Designing a minibinder against a GTA-gp10 family protein

The target was a GTA-gp10 family protein from Pelagibacterium, possibly a single domain of it.

Target sequence: MAIPTKGEHTVTVGAGEFTLAFTLGACAAIEGQFEGRGLQSILADVQGDDPKVTTLLVIIWAGLKKHHSLTLDEVGDLVTMEEAPLWGEAIAKGLASGSSEARGEANPRKAAKAR

Starting binder sequence: HKTKQEEFEEKFERYERRFHRSRKRYLEVGKTKENLKQLWKDGWDLIEVALNGLLDGMADAAN

Backbone model:
Amino acid sequence: MAIPTKGEHTVTVGAGEFTLAFTLGACAAIEGQFEGRGLQSILADVQGDDPKVTTLLVIIWAGLKKHHSLTLDEVGDLVTMEEAPLWGEAIAKGLASGSSEARGEANPRKAAKAR
Amino acid sequence: HKTKQEEFEEKFERYERRFHRSRKRYLEVGKTKENLKQLWKDGWDLIEVALNGLLDGMADAAN
């Protein structure tokens, strides 16, 4: 297990351990896969009545980009139907961690409580 | 007064608990089509919350 870095989340699945990082580069990669549509358009797809598996796979792939050298096809082979909800939670946690990093906010209240 | 980050974290934790309950039901009560549908719904809802948080964070950083 690598030492956790701020803005990252590690998921363990049947195939092993994977580290997700949602940097600005990951966000740009997602937008590139959606024919230049912005992240707001991707959010609308997620909010819709029938979110696509392809959207999930692209988000996973982009999150893995920093630490893993996987193509989108390889990510598609990696993510089994049974484990897909685990991957969904993992990217949600990674995105949430990236939100804090993007804001650049320190949270001394949480750090104090953790001690 | 709660900060935007604290409000997001509380909302994210709430949706995370929903997801975990649905996952536990699917794995421990029964791997039924109904339980799988609920698990997917709660999973997508959690992703939505997180993605909204990221977009809000990026907008704040840009300003």

Every structure and every judgment of binding described here came from computational prediction, and none was measured.

The first candidate carried Gly43→Leu, in the binder's second helix, and was predicted to bind better than the starting design. Glycine had made no steady contact, whereas leucine rested against the target's Gly88. A glycine in a target helix leaves a shallow patch that a nonpolar side chain can cover, and leucine also favors a helix more than glycine does. The binder shifted, bringing its Trp44 against the target's Leu43, Thr55 and Ile59. This extra burial probably outweighed the losses, which included a salt bridge from binder Lys31 to target Glu82 and a hydrogen bond from binder Gln5 to target Ser100. The candidate became the baseline.

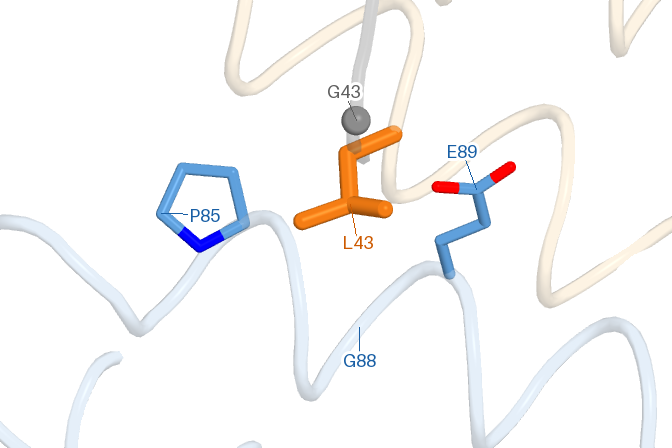
Gly43→Leu near the target's Pro85, Gly88 and Glu89, with the old side chain in gray, the new one in orange and target residues in blue. Only one of the repeated predictions is pictured each time, with dashes for its possible hydrogen bonds; a bond that most other predictions lack is treated as absent in the text.

The second candidate combined His1→Ser with Leu54→Phe, and computed binding went up. Neither residue at position 1, the binder's amino terminus, held a steady contact. In the second helix, Leu54 had touched only the target's Gly98, but phenylalanine also reached Phe22, Cys27 and Leu95. Binder Trp40 added a contact with target Pro51. An aromatic ring filling a nonpolar recess is the likelier explanation for the gain, although the edits were not tested separately. Both were kept in the new baseline.

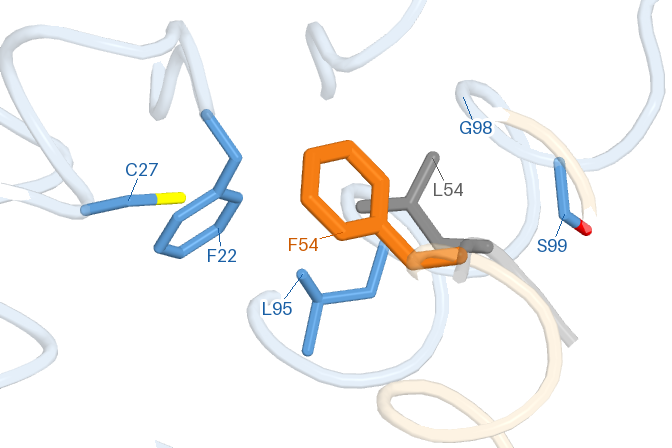
Leu54→Phe among the target's Phe22, Cys27, Leu95 and Gly98.

Glu9→Asp, in the first helix, was predicted to be neutral. Glutamate had lain against the target's Arg109, and aspartate, with the same charge on a shorter arm, made no steady contact. That contact apparently contributed little, and the baseline stayed as it was.

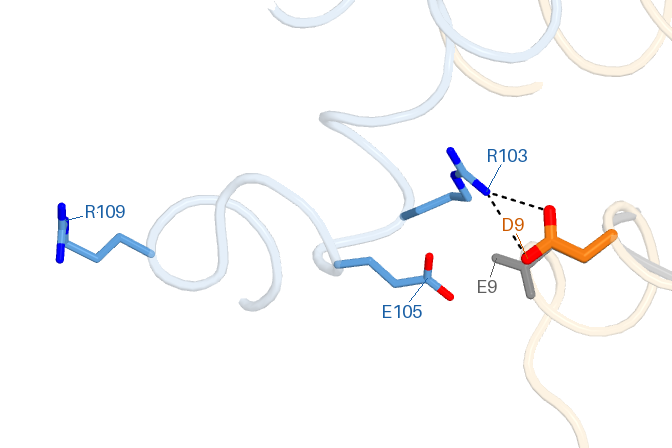
Glu9→Asp with the target's Arg103, Glu105 and Arg109.

Leu43→Arg was predicted to destabilize the complex. Arginine still met the target's Gly88, but one helical turn away, binder Trp40 lost its hold on target Pro51, Leu56 and Ala84. A long, charged side chain probably fitted this largely nonpolar patch poorly and disturbed the packing beside it. Since leucine had outperformed both glycine and arginine, the site seemed to call for hydrophobic bulk in particular. Leucine was retained.

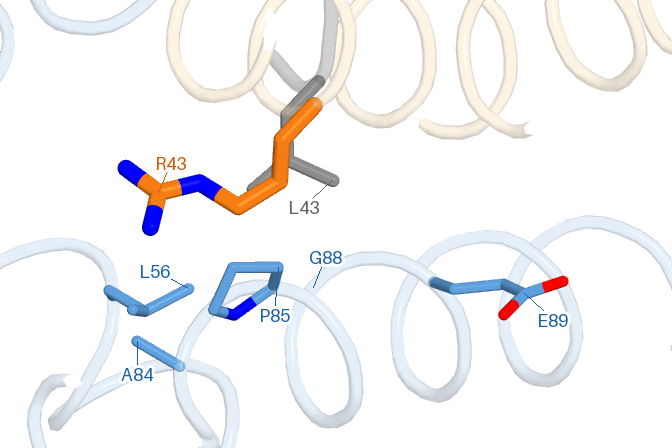
Leu43→Arg near the target's Leu56, Ala84, Pro85, Gly88 and Glu89.

With Lys37→Ile, early in the second helix, computed binding was essentially unchanged. Lysine had leaned on the target's Asp49, which isoleucine only grazed. A lysine beside an aspartate can look valuable, but exposed charges are well solvated by water and often gain little from being close. The edit was not carried forward.

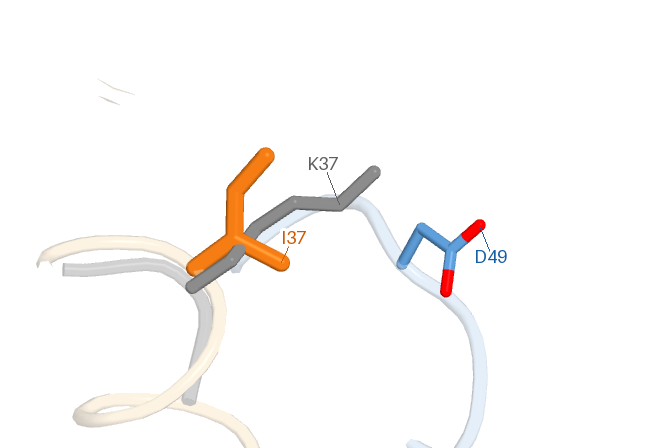
Lys37→Ile beside the target's Asp49.

Trp40→Phe, also in the second helix, was expected to leave affinity about the same. Tryptophan had covered the target's Pro51, Leu56 and Ala84. The smaller ring kept Pro51 and Ala84 and exchanged Leu56 for Met81 and Pro85. Elsewhere, the salt bridge from binder Lys31 to target Glu82 returned, while binder Phe54 drew away from target Phe22. This nonpolar surface appeared to accept either aromatic ring, and the baseline kept tryptophan.

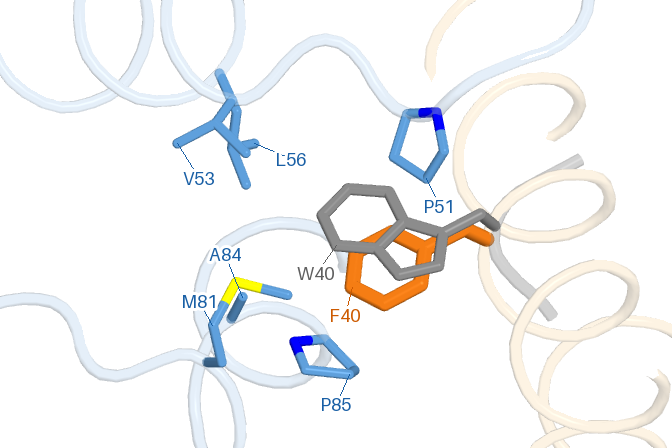
Trp40→Phe against the target's Pro51, Leu56, Met81, Ala84 and Pro85.

Glu9→Ser made no appreciable difference to computed binding. Like aspartate, serine gave up the contact with the target's Arg109, and it removed the negative charge as well. Together, the two substitutions suggested that neither length nor charge mattered much at this position. Glutamate remained.

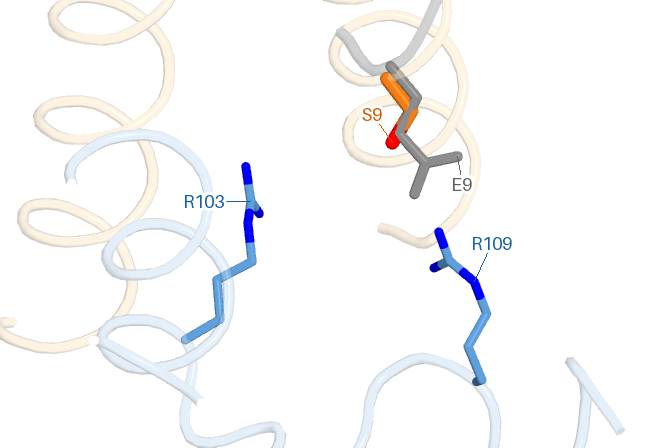
Glu9→Ser with the target's Arg103 and Arg109.

The next candidate paired Phe8→Tyr with Gly53→His and was predicted to bind worse. In the first helix, Phe8 had contacted the target's Ala96 and Ser99, and tyrosine retained only Ala96. In the second helix, histidine formed a hydrogen bond to Ser99, which glycine had hardly touched. Both edits added polar bulk around the same stretch of target, so crowding or the cost of shedding water may have exceeded the value of the new bond. The blame could not be divided between them, and both were dropped.

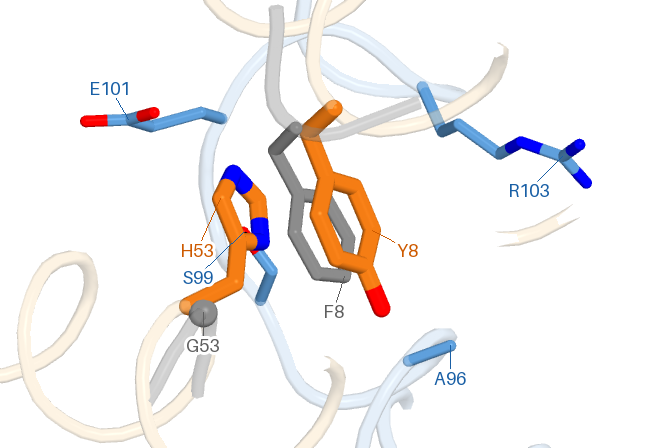
Gly53→His and Phe8→Tyr near the target's Ala96, Ser99 and Arg103.

Gly57→Ala, toward the end of the second helix, was expected to enhance affinity. Glycine had only brushed the target's Ser99, while alanine settled against both Ser99 and Arg103. Binder Lys4 also came to lie along Arg103, although binder Ile47 lost touch with target Ile91. The added methyl group plausibly filled a small gap, and alanine's strong preference for helices may have steadied this segment too. This candidate became the baseline.

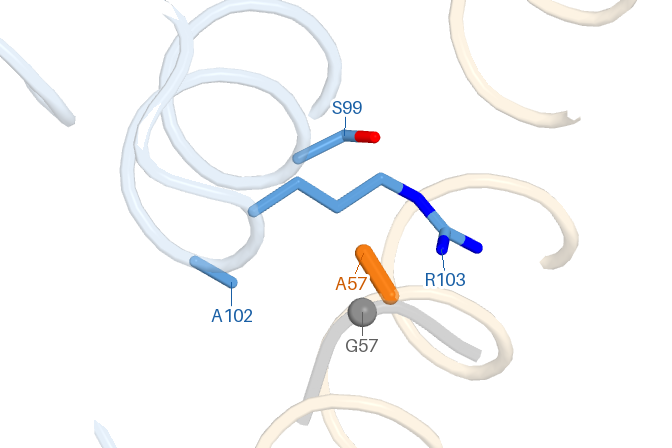
Gly57→Ala next to the target's Ser99, Ala102 and Arg103.

When Phe19→Leu and His20→Asp were made together in the first helix, computed binding fell sharply. Phenylalanine had spanned the target's Pro85 and Glu89, but leucine reached only Glu89. Histidine had formed a hydrogen bond to Glu89, whereas aspartate made no steady contact and brought a negative charge near that acidic residue. Lost packing, the lost bond and charge repulsion could each have contributed, and no variant separated them. Neither edit was kept.

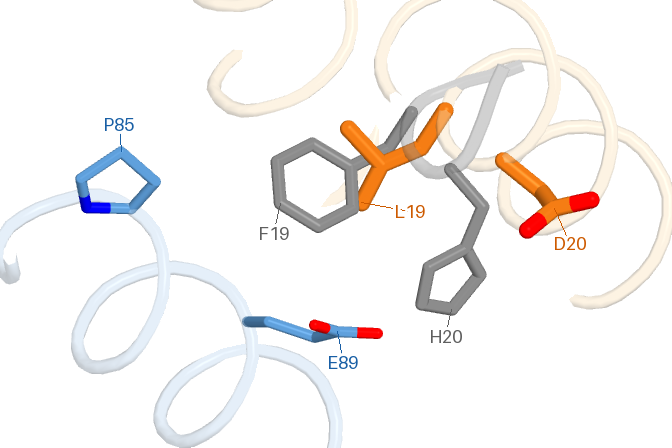
Phe19→Leu and His20→Asp facing the target's Pro85 and Glu89.

Glu10→Leu, in the first helix, was predicted to be neutral. Neither side chain engaged the target steadily, so the added hydrophobic surface presumably had nothing to bury itself against. The baseline was unchanged.

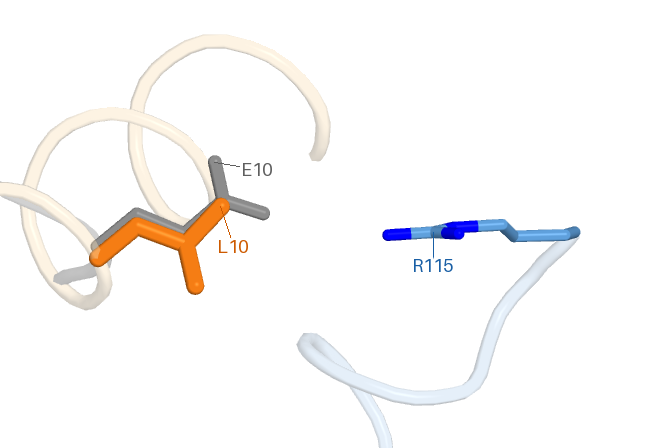
Glu10→Leu with the target's Arg115.

Lys31→Tyr together with Ala57→Trp was predicted to destabilize the complex severely. Position 31, in the loop between the binder's helices, made no steady contact in either the baseline or the candidate. Tryptophan at 57 still touched the target's Ser99 but met Ala102 in place of Arg103. The first helix also loosened, as binder Lys4 left Arg103 and binder Gln5 and Phe8 lost their contacts with Ser99. A large indole ring may have acted as a wedge in a space suited to a methyl group, though an effect of the loop edit could not be excluded. Both edits were discarded.

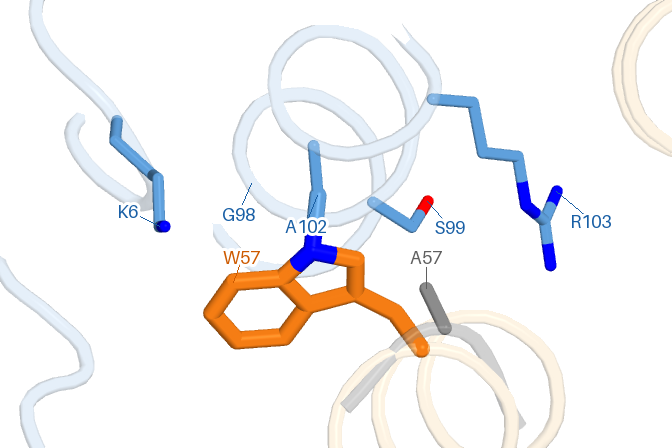
Ala57→Trp near the target's Gly98, Ser99, Ala102 and Arg103.

Ala50→Arg, in the middle of the second helix, was expected to reduce affinity greatly. Alanine had sat against the target's Ala92 and Leu95, and arginine kept these while extending to Ala96. Binder Phe8 lost its own place on Ala96, and the contacts from binder Lys4 to target Arg103 and from binder Gln5 to target Ser99 disappeared. New contacts from binder Ile47 to target Ile91 and from binder Ala61 to target Ala102 did not compensate. Arginine probably forced a charge into a tight nonpolar space and displaced the first helix, showing that a side chain can touch more of a target and yet fit it less well. Alanine stayed.

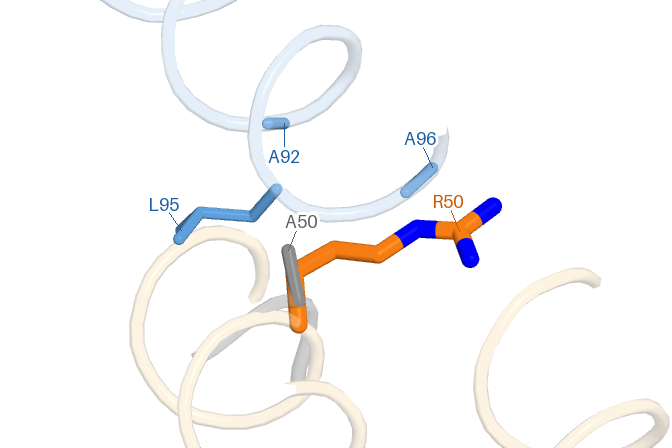
Ala50→Arg against the target's Ala92, Leu95 and Ala96.

Computed binding went down with Phe54→Glu. Glutamate remained on the target's Gly98 and formed a hydrogen bond to the backbone of Ser99, but it abandoned Phe22, Cys27 and Leu95. Binder Ile47 gained contacts with the target's Leu43 and Ile91, while binder Lys4 and Leu43 lost theirs with target Arg103 and Pro85, respectively. The hydrogen bond was apparently a poor exchange for burying a ring among nonpolar side chains, and phenylalanine was retained.

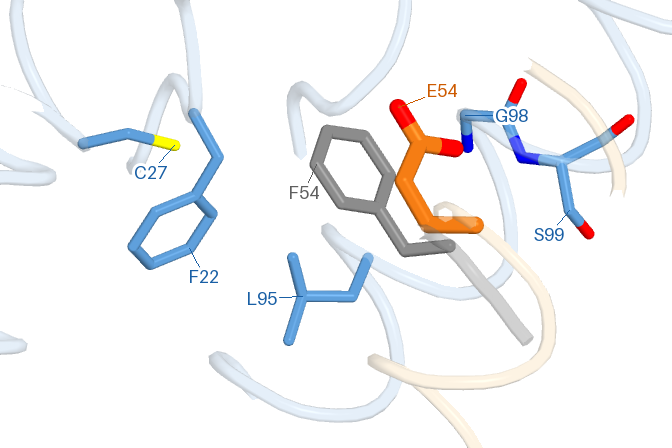
Phe54→Glu among the target's Phe22, Cys27, Leu95, Gly98 and Ser99.

Glu48→Gln, in the second helix, was predicted to bind about as well as the baseline. Glutamate had made only glancing contact with the target's Leu43, while glutamine lay against the target's Gln47 and formed a hydrogen bond with it. Such a bond, if exposed, largely replaces bonds to water, which may be why it brought no clear gain. The edit was not adopted.

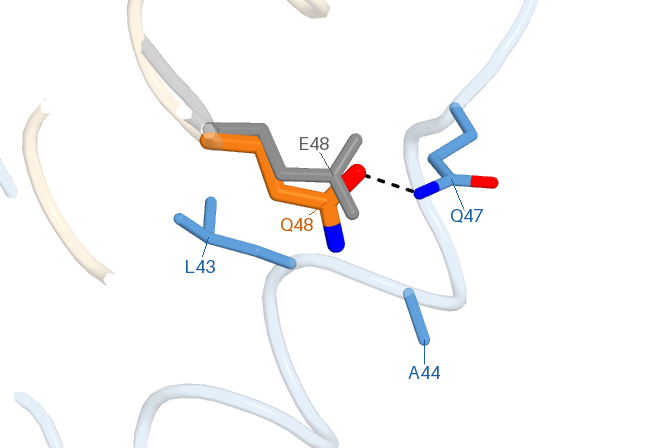
Glu48→Gln beside the target's Leu43, Ala44 and Gln47.

Phe12→Leu, in the first helix, was also predicted to be neutral. Phenylalanine had covered the target's Ala92, Lys93 and Ala96, whereas leucine scarcely reached Ala96. Binder Glu16 lost its salt bridge to target Lys93 but also escaped the like charge of target Glu89. Those electrostatic changes may have offset each other, but the contacts did not explain why the lost packing cost so little. The baseline kept phenylalanine.

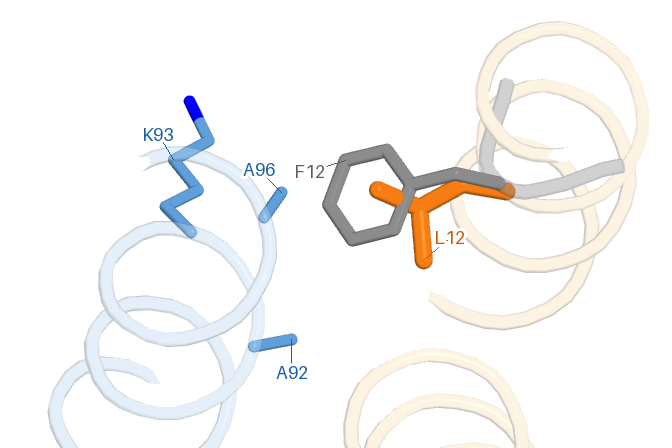
Phe12→Leu over the target's Ala92, Lys93 and Ala96.

Leu46→Ala combined with Asp60→Asn, both in the second helix, was predicted to be strongly deleterious. Leucine had rested on the target's Ala92, which alanine could hardly reach. Aspartate had formed a salt bridge with the target's Arg103, and uncharged asparagine made only faint contact there. Binder Asp56 took up a salt bridge to Arg103 and binder Ile47 regained target Ile91, but binder Lys4 lost its contact with Arg103. A gap in the packing, the rearranged charge pairing or both could have caused the decline. Neither edit was carried forward.

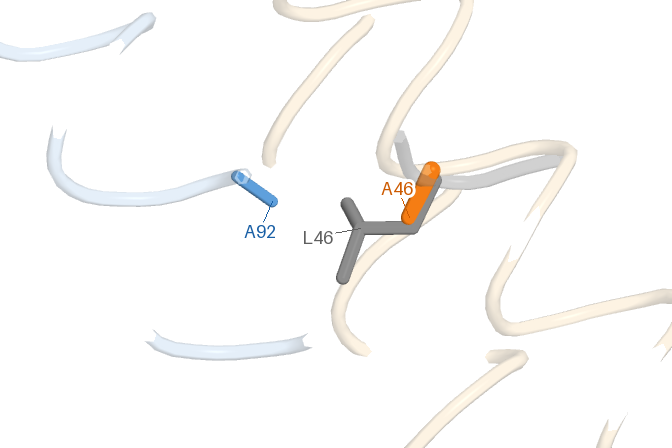
Leu46→Ala opposite the target's Ala92.

The best design overall was therefore the baseline carrying His1→Ser, Gly43→Leu, Leu54→Phe and Gly57→Ala. It was predicted to bind far better than the starting design, and its interface was modelled with confidence.

Final binder sequence: SKTKQEEFEEKFERYERRFHRSRKRYLEVGKTKENLKQLWKDLWDLIEVALNGFLDAMADAAN

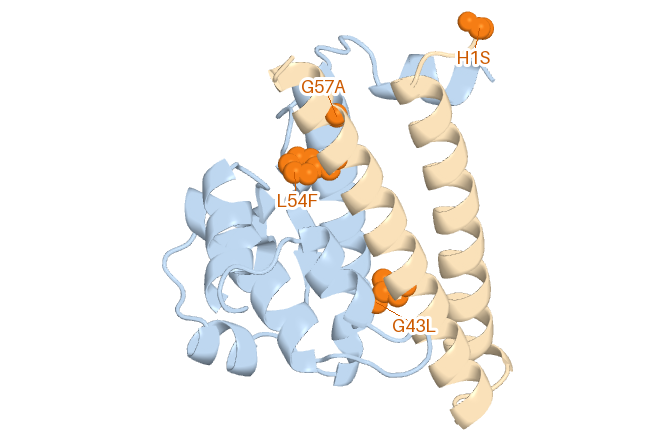
The whole final complex, with the target in pale blue, the binder in pale orange and the side chains that differ from the start as orange spheres.

Against this target, the predictions favor a second helix whose nonpolar side chains match the space available. They favor leucine at binder position 43, over the target's Pro85 and Gly88, and phenylalanine at 54, among the target's Phe22, Cys27 and Leu95. Tryptophan or phenylalanine serves at 40, near target Pro51 and Ala84. Binder Trp44, though never edited, lies extensively against the target's Leu43, Val46, Thr55, Leu56 and Ile59. Alanine suits the close approaches at 50, facing target Ala92 and Leu95, and at 57, facing target Ser99 and Arg103.

The predictions also favor keeping binder Phe19 and His20 by the target's Pro85 and Glu89, Leu46 on target Ala92, Asp60 paired with target Arg103, and Phe8 and Gly53 near target Ser99, although these were changed only in pairs. Binder positions 9, 10, 12, 37 and 48 tolerated the substitutions tried. The changes to avoid are charged side chains at 43, 50 or 54, probably large ones at 57, and new hydrogen bonds gained at the expense of nonpolar packing.